Substitutions in an antibody Fv against the CCN3 CTCK domain

The target was the CTCK domain of Xenopus laevis CCN family member 3: CVRVRKTTKPIHFHYKNCTSVQPYKPKFCGQCSDGRCCTPHSTKTMHVEFVCPQKRIVKKPVMVISTCVCHYNCP

The starting Fv, numbered sequentially along each chain, was: VH: QVQLQESGPGLVKPSQTLSLTCSFSGFSLSHYLYSVGWIRQPSGKGLEWLAHIDYDGDTTYNPSLKSRLTISKDTSKNQVSLKITSVTAADTAVYFCARGDDSTGSYDSWGQGTLVTVSS VL: DIQMTQSTSSLSASVGDRVTITCRASQSINKRLNWYQQKPGKAVKLLIYWASTLQSGVPSRFSGSGSGTDYTLTISSLQQEDFATYFCQQGYSDVYTFGQGTKLEIK

Predicted starting complex, target first:
């Protein structure tokens, strides 16, 4: 199983009262052909700039899905 | 006007590393919709997708080749590079770079391709 | 990853014919199916994206349809310039895959 695109438009990340400066294209885990769960296997860190109240800019790490794997232990 | 052009060595010996560069104009890879991908075609055969790199630096590789591939970008120079390690005759192909639209998952503009031959 | 199958590798037809090229995905791809045209000596051209949306500048005789796993490209009245190889490609997964191609030969 692999990462898939479920939306057609990028979205802004939100952190407390802050919103990301740029939009991003979220990816999700897809499906397994044999009925197992396709879920995140590894993640990576993307550093994202946020605009907060009073035009303050902060840079925060956001974890994003890097790989997906099939397994039986479904949530 | 969107244009992409591939450059490469033409001839590479087996076991060496193949390095390719895609130079493009008419768009910026900093734009959140775009990616650049690499596709190859052996003579008389179909298209094989290799890799792409998105505006945010996210990279994805063909799983059958992942251990041998590295894609990178220099957004300020409008360039994307691909390296393929440990080449064999099976890597002989025309190599294309293309601009991707991440919302559709399509390549809407392609380079003309560059032939790379792996021969001893 | 998602396998894309074009069961017909080569197809002959005459100018004016209606031509249909098929493509099957190994799993549902939610209409994230694209069609490309490759002519000798020319850049690969995107014809259709999202299964049925015609790319700007592509003649209206081209159309696409399908859903789930089964997709088709149709040329309603074949022209001499339509001699080419046609590829489907799924863009649903982050790992893109192409069909093997269908070569259209004009009699």
């Amino acid at each position: 199983c692999v990462r898939v695109r479920k939306t057609t438009k990028p979205i802004h990340f939100h952190y407390k009262n802050c919103t990301s400066v740029q939009p991003y294209k979220p990816k999700f885990c897809g499906q397994c052909s044999d009925g197992r769960c396709c879920t995140p296997h590894s993640t990576k860190t993307m550093h994202v700039e946020f605009v907060c109240p009073q035009k303050r800019i902060v840079k925060k790490p956001v974890m994003v899905i890097s790989t997906c794997v099939c397994h039986y232990n479904c949530p | 006007q969107v244009q992409l052009q591939e450059s490469g060595p033409g001839l590479v010996k087996p076991s060496q590393t193949l390095s390719l560069t895609c130079s493009f104009s008419g768009f910026s890879l900093s734009h959140y919709l775009y990616s650049v991908g690499w596709i190859r075609q052996p003579s008389g055969k179909g298209l094989e997708w290799l890799a792409h790199i998105d505006y945010d630096g996210d990279t994805t590789y063909n799983p059958s080749l992942k251990s041998r591939l590295t894609i990178s970008k220099d957004t300020s120079k409008n360039q994307v590079s691909l390296k393929i390690t440990s080449v064999t005759a099976a890597d002989t192909a025309v190599y294309f770079c293309a601009r991707g639209d991440d919302s559709t998952g399509s390549y809407d503009s392609w380079g003309q391709g560059t032939l790379v031959t792996v021969s001893s | 990853d998602i396998q894309m199958t074009q069961s017909t590798s080569s197809l002959s037809a005459s100018v004016g014919d209606r031509v249909t090229i098929t493509c099957r995905a190994s799993q549902s791809i939610n209409k994230r199916l694209n069609w490309y045209q490759q002519k000798p000596g020319k850049a690969v051209k995107l014809l259709i994206y999202w299964a049925s949306t015609l790319q700007s500048g592509v003649p209206s005789r081209f159309s696409g349809s399908g859903s789930g796993t089964d997709y088709t490209l149709t040329i309603s009245s074949l022209q001499q310039e339509d001699f080419a190889t046609y590829f489907c490609q799924q863009g649903y997964s982050d790992v893109y895959t192409f069909g093997q191609g269908t070569k259209l030969e004009i009699k």

All structures and outcomes were computed rather than measured, with each effect judged by comparing predicted interfaces.

The first mutant, heavy-chain T59→E/S103→N with light-chain Y92→I, was predicted to bind worse than the start. In CDR-L3, Y92 had rested against target V4 and shared a main-chain hydrogen bond with target R5, while the heavy-chain pair had made little contact. The mutant could not be placed reliably, and no single substitution could be blamed.

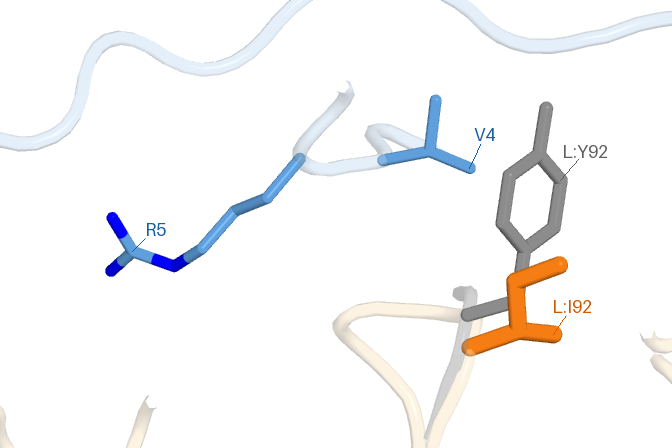
Light-chain Y92→I is shown near target V4 and R5, with the old side chain gray, the new one orange and target residues blue. The close-ups each come from a single predicted structure, whose polar contacts are dashed; the discussion ignores those that don't recur across predictions.

Light-chain Q27→N, in CDR-L1, was predicted to be harmless but no help, and was not kept. The glutamine had only grazed target Q31, so the shorter amide, which found no lasting partner, probably had little to lose.

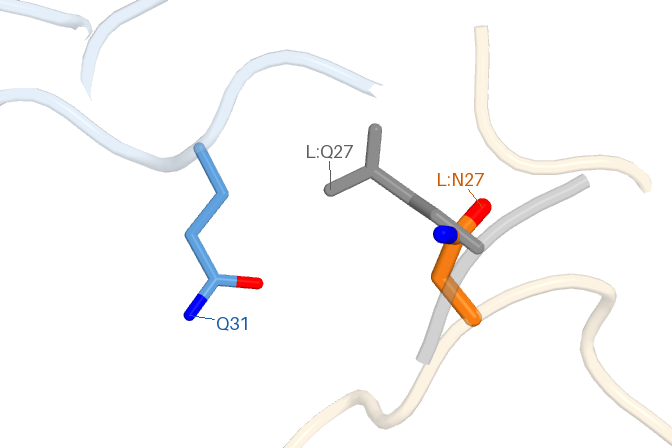
Light-chain Q27→N is shown with target Q31.

Heavy-chain D102→G was expected to give a weaker binder. This CDR-H3 aspartate had formed salt bridges with target R5 and K25, plus a backbone hydrogen bond to R5. With glycine, no dependable complex emerged. Removing a polar side chain from between basic residues, or loosening the loop, could have been responsible.

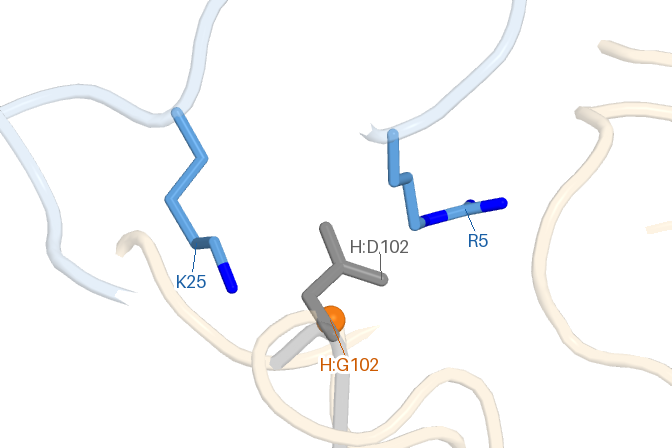
Heavy-chain D102→G is shown with target R5 and K25.

Heavy-chain D102→Q with light-chain G91→E/Y92→F was less likely to bind, by the model. All three positions had bordered target R5, although G91 only brushed it. The mutant's placement was uncertain, and the effects of removing one charge, adding another and deleting a hydroxyl could not be separated.

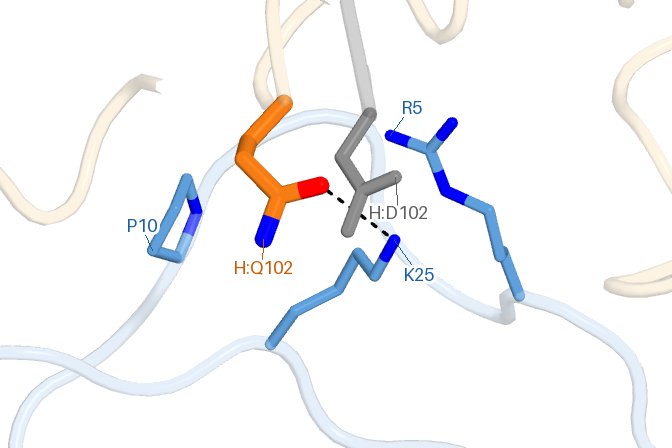
Heavy-chain D102→Q is shown with target R5, P10 and K25.

Heavy-chain Y34→E was predicted to bind about as well as the start, which remained the running best. Neither residue held a steady target contact from this CDR-H1 position. Nearby, heavy-chain Y32 gained hydrogen bonds to the target backbone, while light-chain W50 came off target T8, with no net benefit.

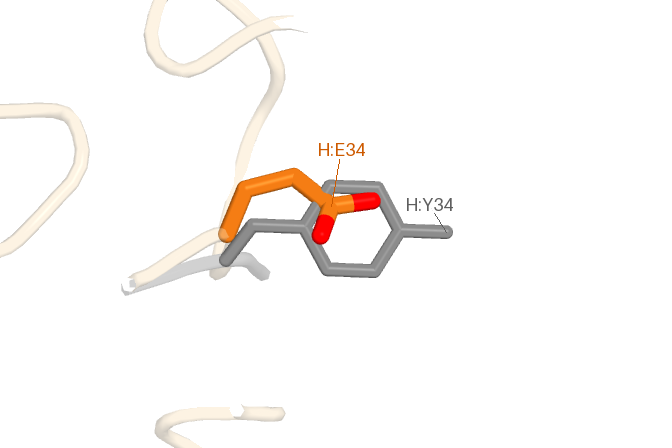
Heavy-chain Y34→E is shown with the old binder laid onto the new pose.

Heavy-chain D102→L was predicted to be harmful. Leucine is close to aspartate in size but cannot pair with the charged ends of target R5 and K25, and the model found no convincing arrangement for it. This suggested that the site needed polarity as well as bulk.

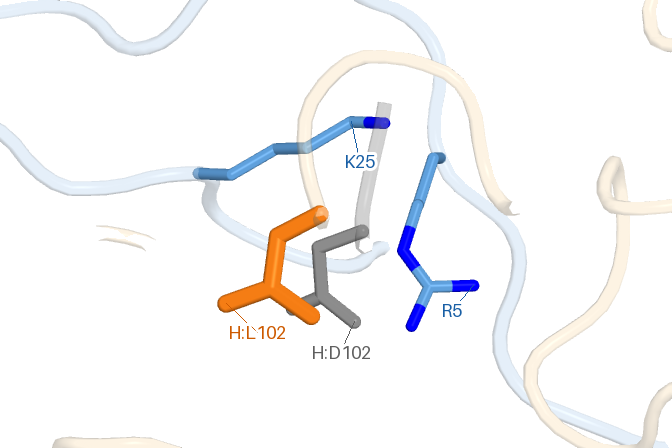
Heavy-chain D102→L is shown beside target R5 and K25.

The light-chain Y92→Q mutant was expected to be a weaker binder, and its position on the target was unresolved. Glutamine could in principle have kept the main-chain bond to target R5, so the tyrosine ring lying against target V4 probably mattered, perhaps by holding that backbone in register.

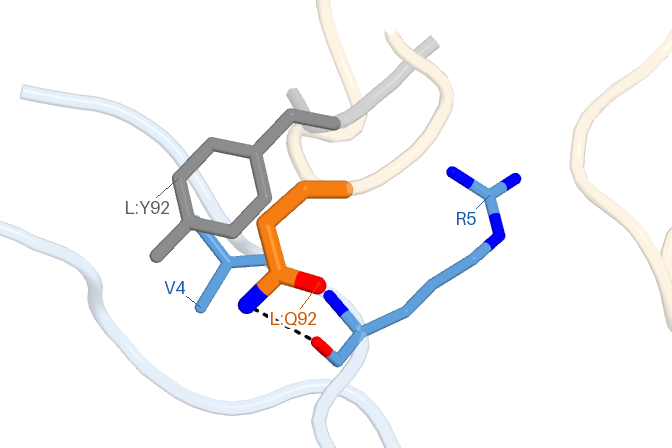
Light-chain Y92→Q is shown with target V4 and R5.

Heavy-chain S30→H, in CDR-H1, was predicted to be neutral and was not carried forward. The serine had only skimmed target Q22. The mutant could not be positioned with confidence, so the result was doubtful and contacts could not explain it.

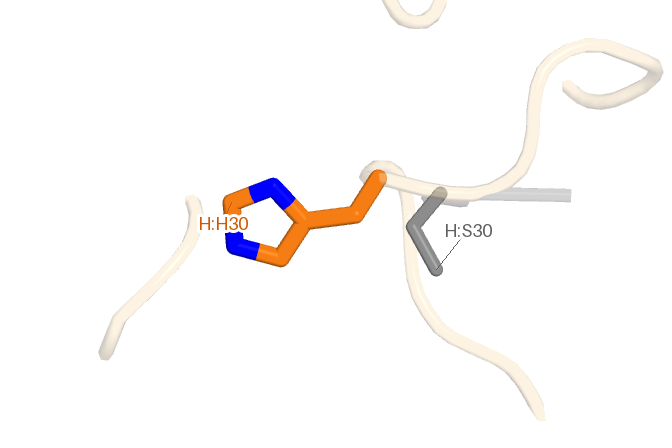
Heavy-chain S30→H is shown with no target residue close enough to draw.

Heavy-chain D102→Q, now alone, was predicted to be harmless, leaving the running best unchanged. Glutamine gave up both salt bridges but kept the backbone bond to target R5 and the packing against target K25. Heavy-chain D54 and D56 formed new salt bridges to K25, which may have compensated. Charge at 102 thus seemed dispensable, and this substitution alone did not account for the earlier loss alongside light-chain G91→E/Y92→F.

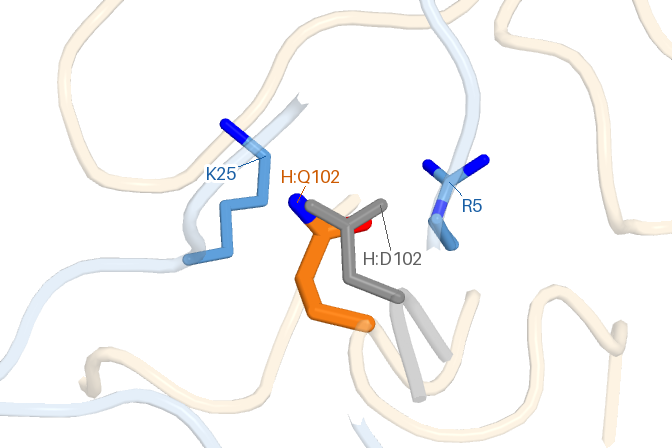
Heavy-chain D102→Q is shown with target R5 and K25.

The light-chain S93→Y mutant was predicted to bind slightly better and became the running best. This CDR-L3 position traded a backbone hydrogen bond to target R5 for packing against target V2 and V4, and covering those valines plausibly supplied the gain. Meanwhile heavy-chain H52 and D54 engaged R5, while heavy-chain D102 lost its backbone bond to it.

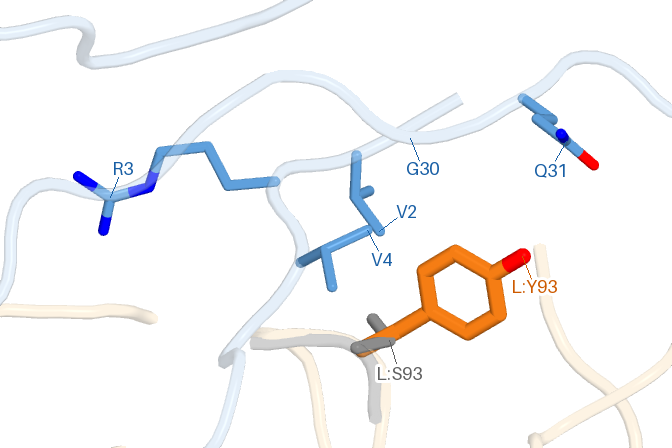
Light-chain S93→Y is shown with target V2, R3, V4, G30 and Q31.

Heavy-chain D56→L, added to that design, was predicted to be helpful and was kept. The CDR-H2 aspartate had lain against target Y24, whereas leucine made only glancing contact with target M46 and V48. Such nonpolar neighbours may have suited leucine better, but contact this light hardly explained the gain. Elsewhere, heavy-chain S30 and Y32 acquired backbone hydrogen bonds to target Q22, and heavy-chain H52 and D54 released target R5.

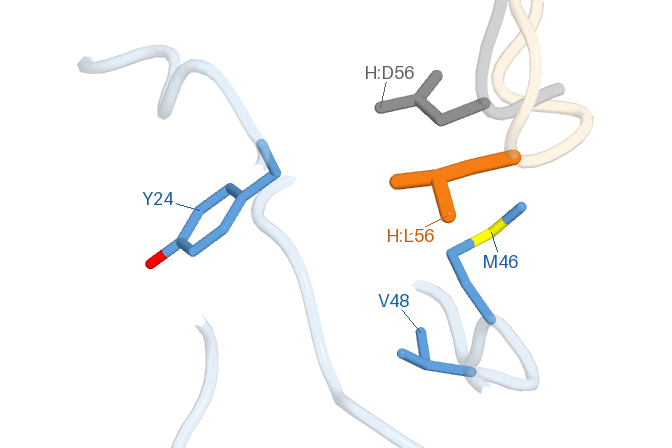
Heavy-chain D56→L is shown with target Y24, M46 and V48.

With heavy-chain D102→F, the Fv was predicted to bind worse than the running best. The ring lay along target K25 and K27, but the aspartate's salt bridge to target R5 was gone, and light-chain Y92 no longer packed against that arginine. Nonpolar contact apparently made a poor replacement for a polar group in this basic patch.

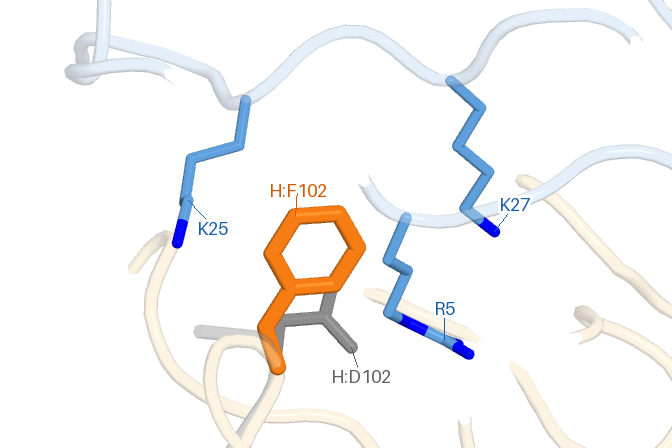
Heavy-chain D102→F is shown with target R5, K25 and K27.

Heavy-chain S103→W with light-chain G91→Y/Y93→V was expected to be a stronger binder and became the running best. In CDR-H3, where serine had scarcely reached target K25, tryptophan spread across target P10, P23, Y24 and K25. Light-chain Y91 packed against target R5 and made a backbone hydrogen bond to it, while V93 kept contact with target V2 but gave up V4. The pose also shifted, bringing heavy-chain Y55 onto target M46. The new rings probably filled space that the small residues had left empty, though no substitution could be credited individually.

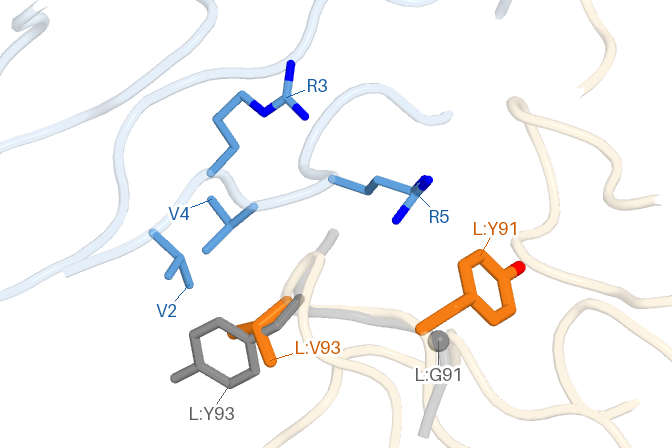
Light-chain G91→Y/Y93→V is shown with target V2, R3, V4 and R5.

Heavy-chain W103→S with light-chain Y91→G/V93→S was less likely to bind, by the model, and was discarded. It restored the starting residues at all three positions. Heavy-chain S103 reached only target K25, light-chain G91 kept the backbone bond to target R5 without the packing, and light-chain S93 merely brushed target residues V2 to R5. Since that hydrogen bond survived, lost side-chain packing seemed the likelier cause, again for the group as a whole.

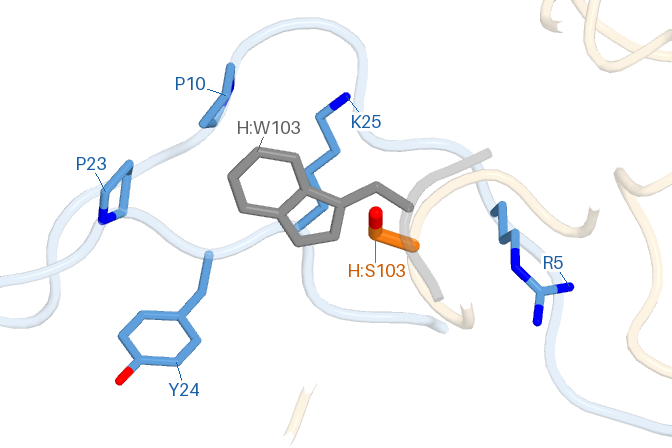
Heavy-chain W103→S is shown with target R5, P10, P23, Y24 and K25.

The best design overall carried heavy-chain D56→L/S103→W and light-chain G91→Y/S93→V. It was predicted to bind far better than the start, with moderate confidence in the modelled interface.

Its sequence was: VH: QVQLQESGPGLVKPSQTLSLTCSFSGFSLSHYLYSVGWIRQPSGKGLEWLAHIDYLGDTTYNPSLKSRLTISKDTSKNQVSLKITSVTAADTAVYFCARGDDWTGSYDSWGQGTLVTVSS VL: DIQMTQSTSSLSASVGDRVTITCRASQSINKRLNWYQQKPGKAVKLLIYWASTLQSGVPSRFSGSGSGTDYTLTISSLQQEDFATYFCQQYYVDVYTFGQGTKLEIK

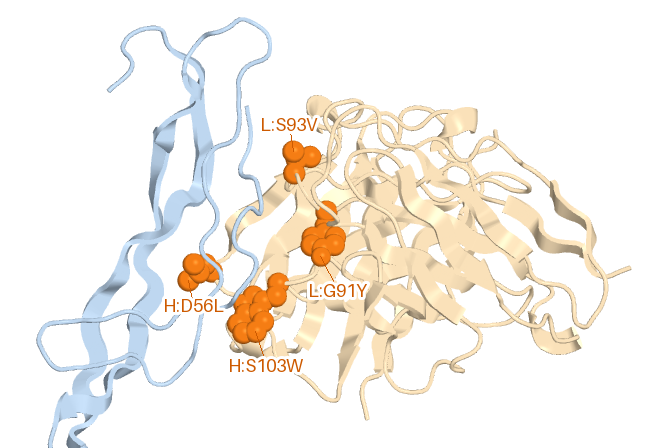
The final complex is shown with the target pale blue, the binder pale orange and the side chains that differ from the start as orange spheres.

Taken together, the predictions favored a binder that met the target's basic residues with polar groups and covered the adjoining surface with aromatic or aliphatic ones. Target R5 was the hub, held by heavy-chain D102 and light-chain Y91, Y92, D94 and Y96. Light-chain D94 also paired with target R3 and K27, and heavy-chain D58 with target R3 and K44, although neither aspartate was varied.

Around this core, the model preferred leucine at heavy-chain 56, which ended up against target K44 and M46, and a side chain able to cover target V2 at light-chain 93. As a set with valine there, it favored large aromatics at heavy-chain 103, over target P10 and P23 to K25, and at light-chain 91, against R5. Substitutions at the margins, at heavy-chain 30 and 34 and light-chain 27, offered nothing. The predictions argued against glycine or hydrophobic residues at heavy-chain 102, where aspartate or glutamine served, against replacing light-chain Y92, and against shrinking heavy-chain W103 and light-chain Y91 and V93 together.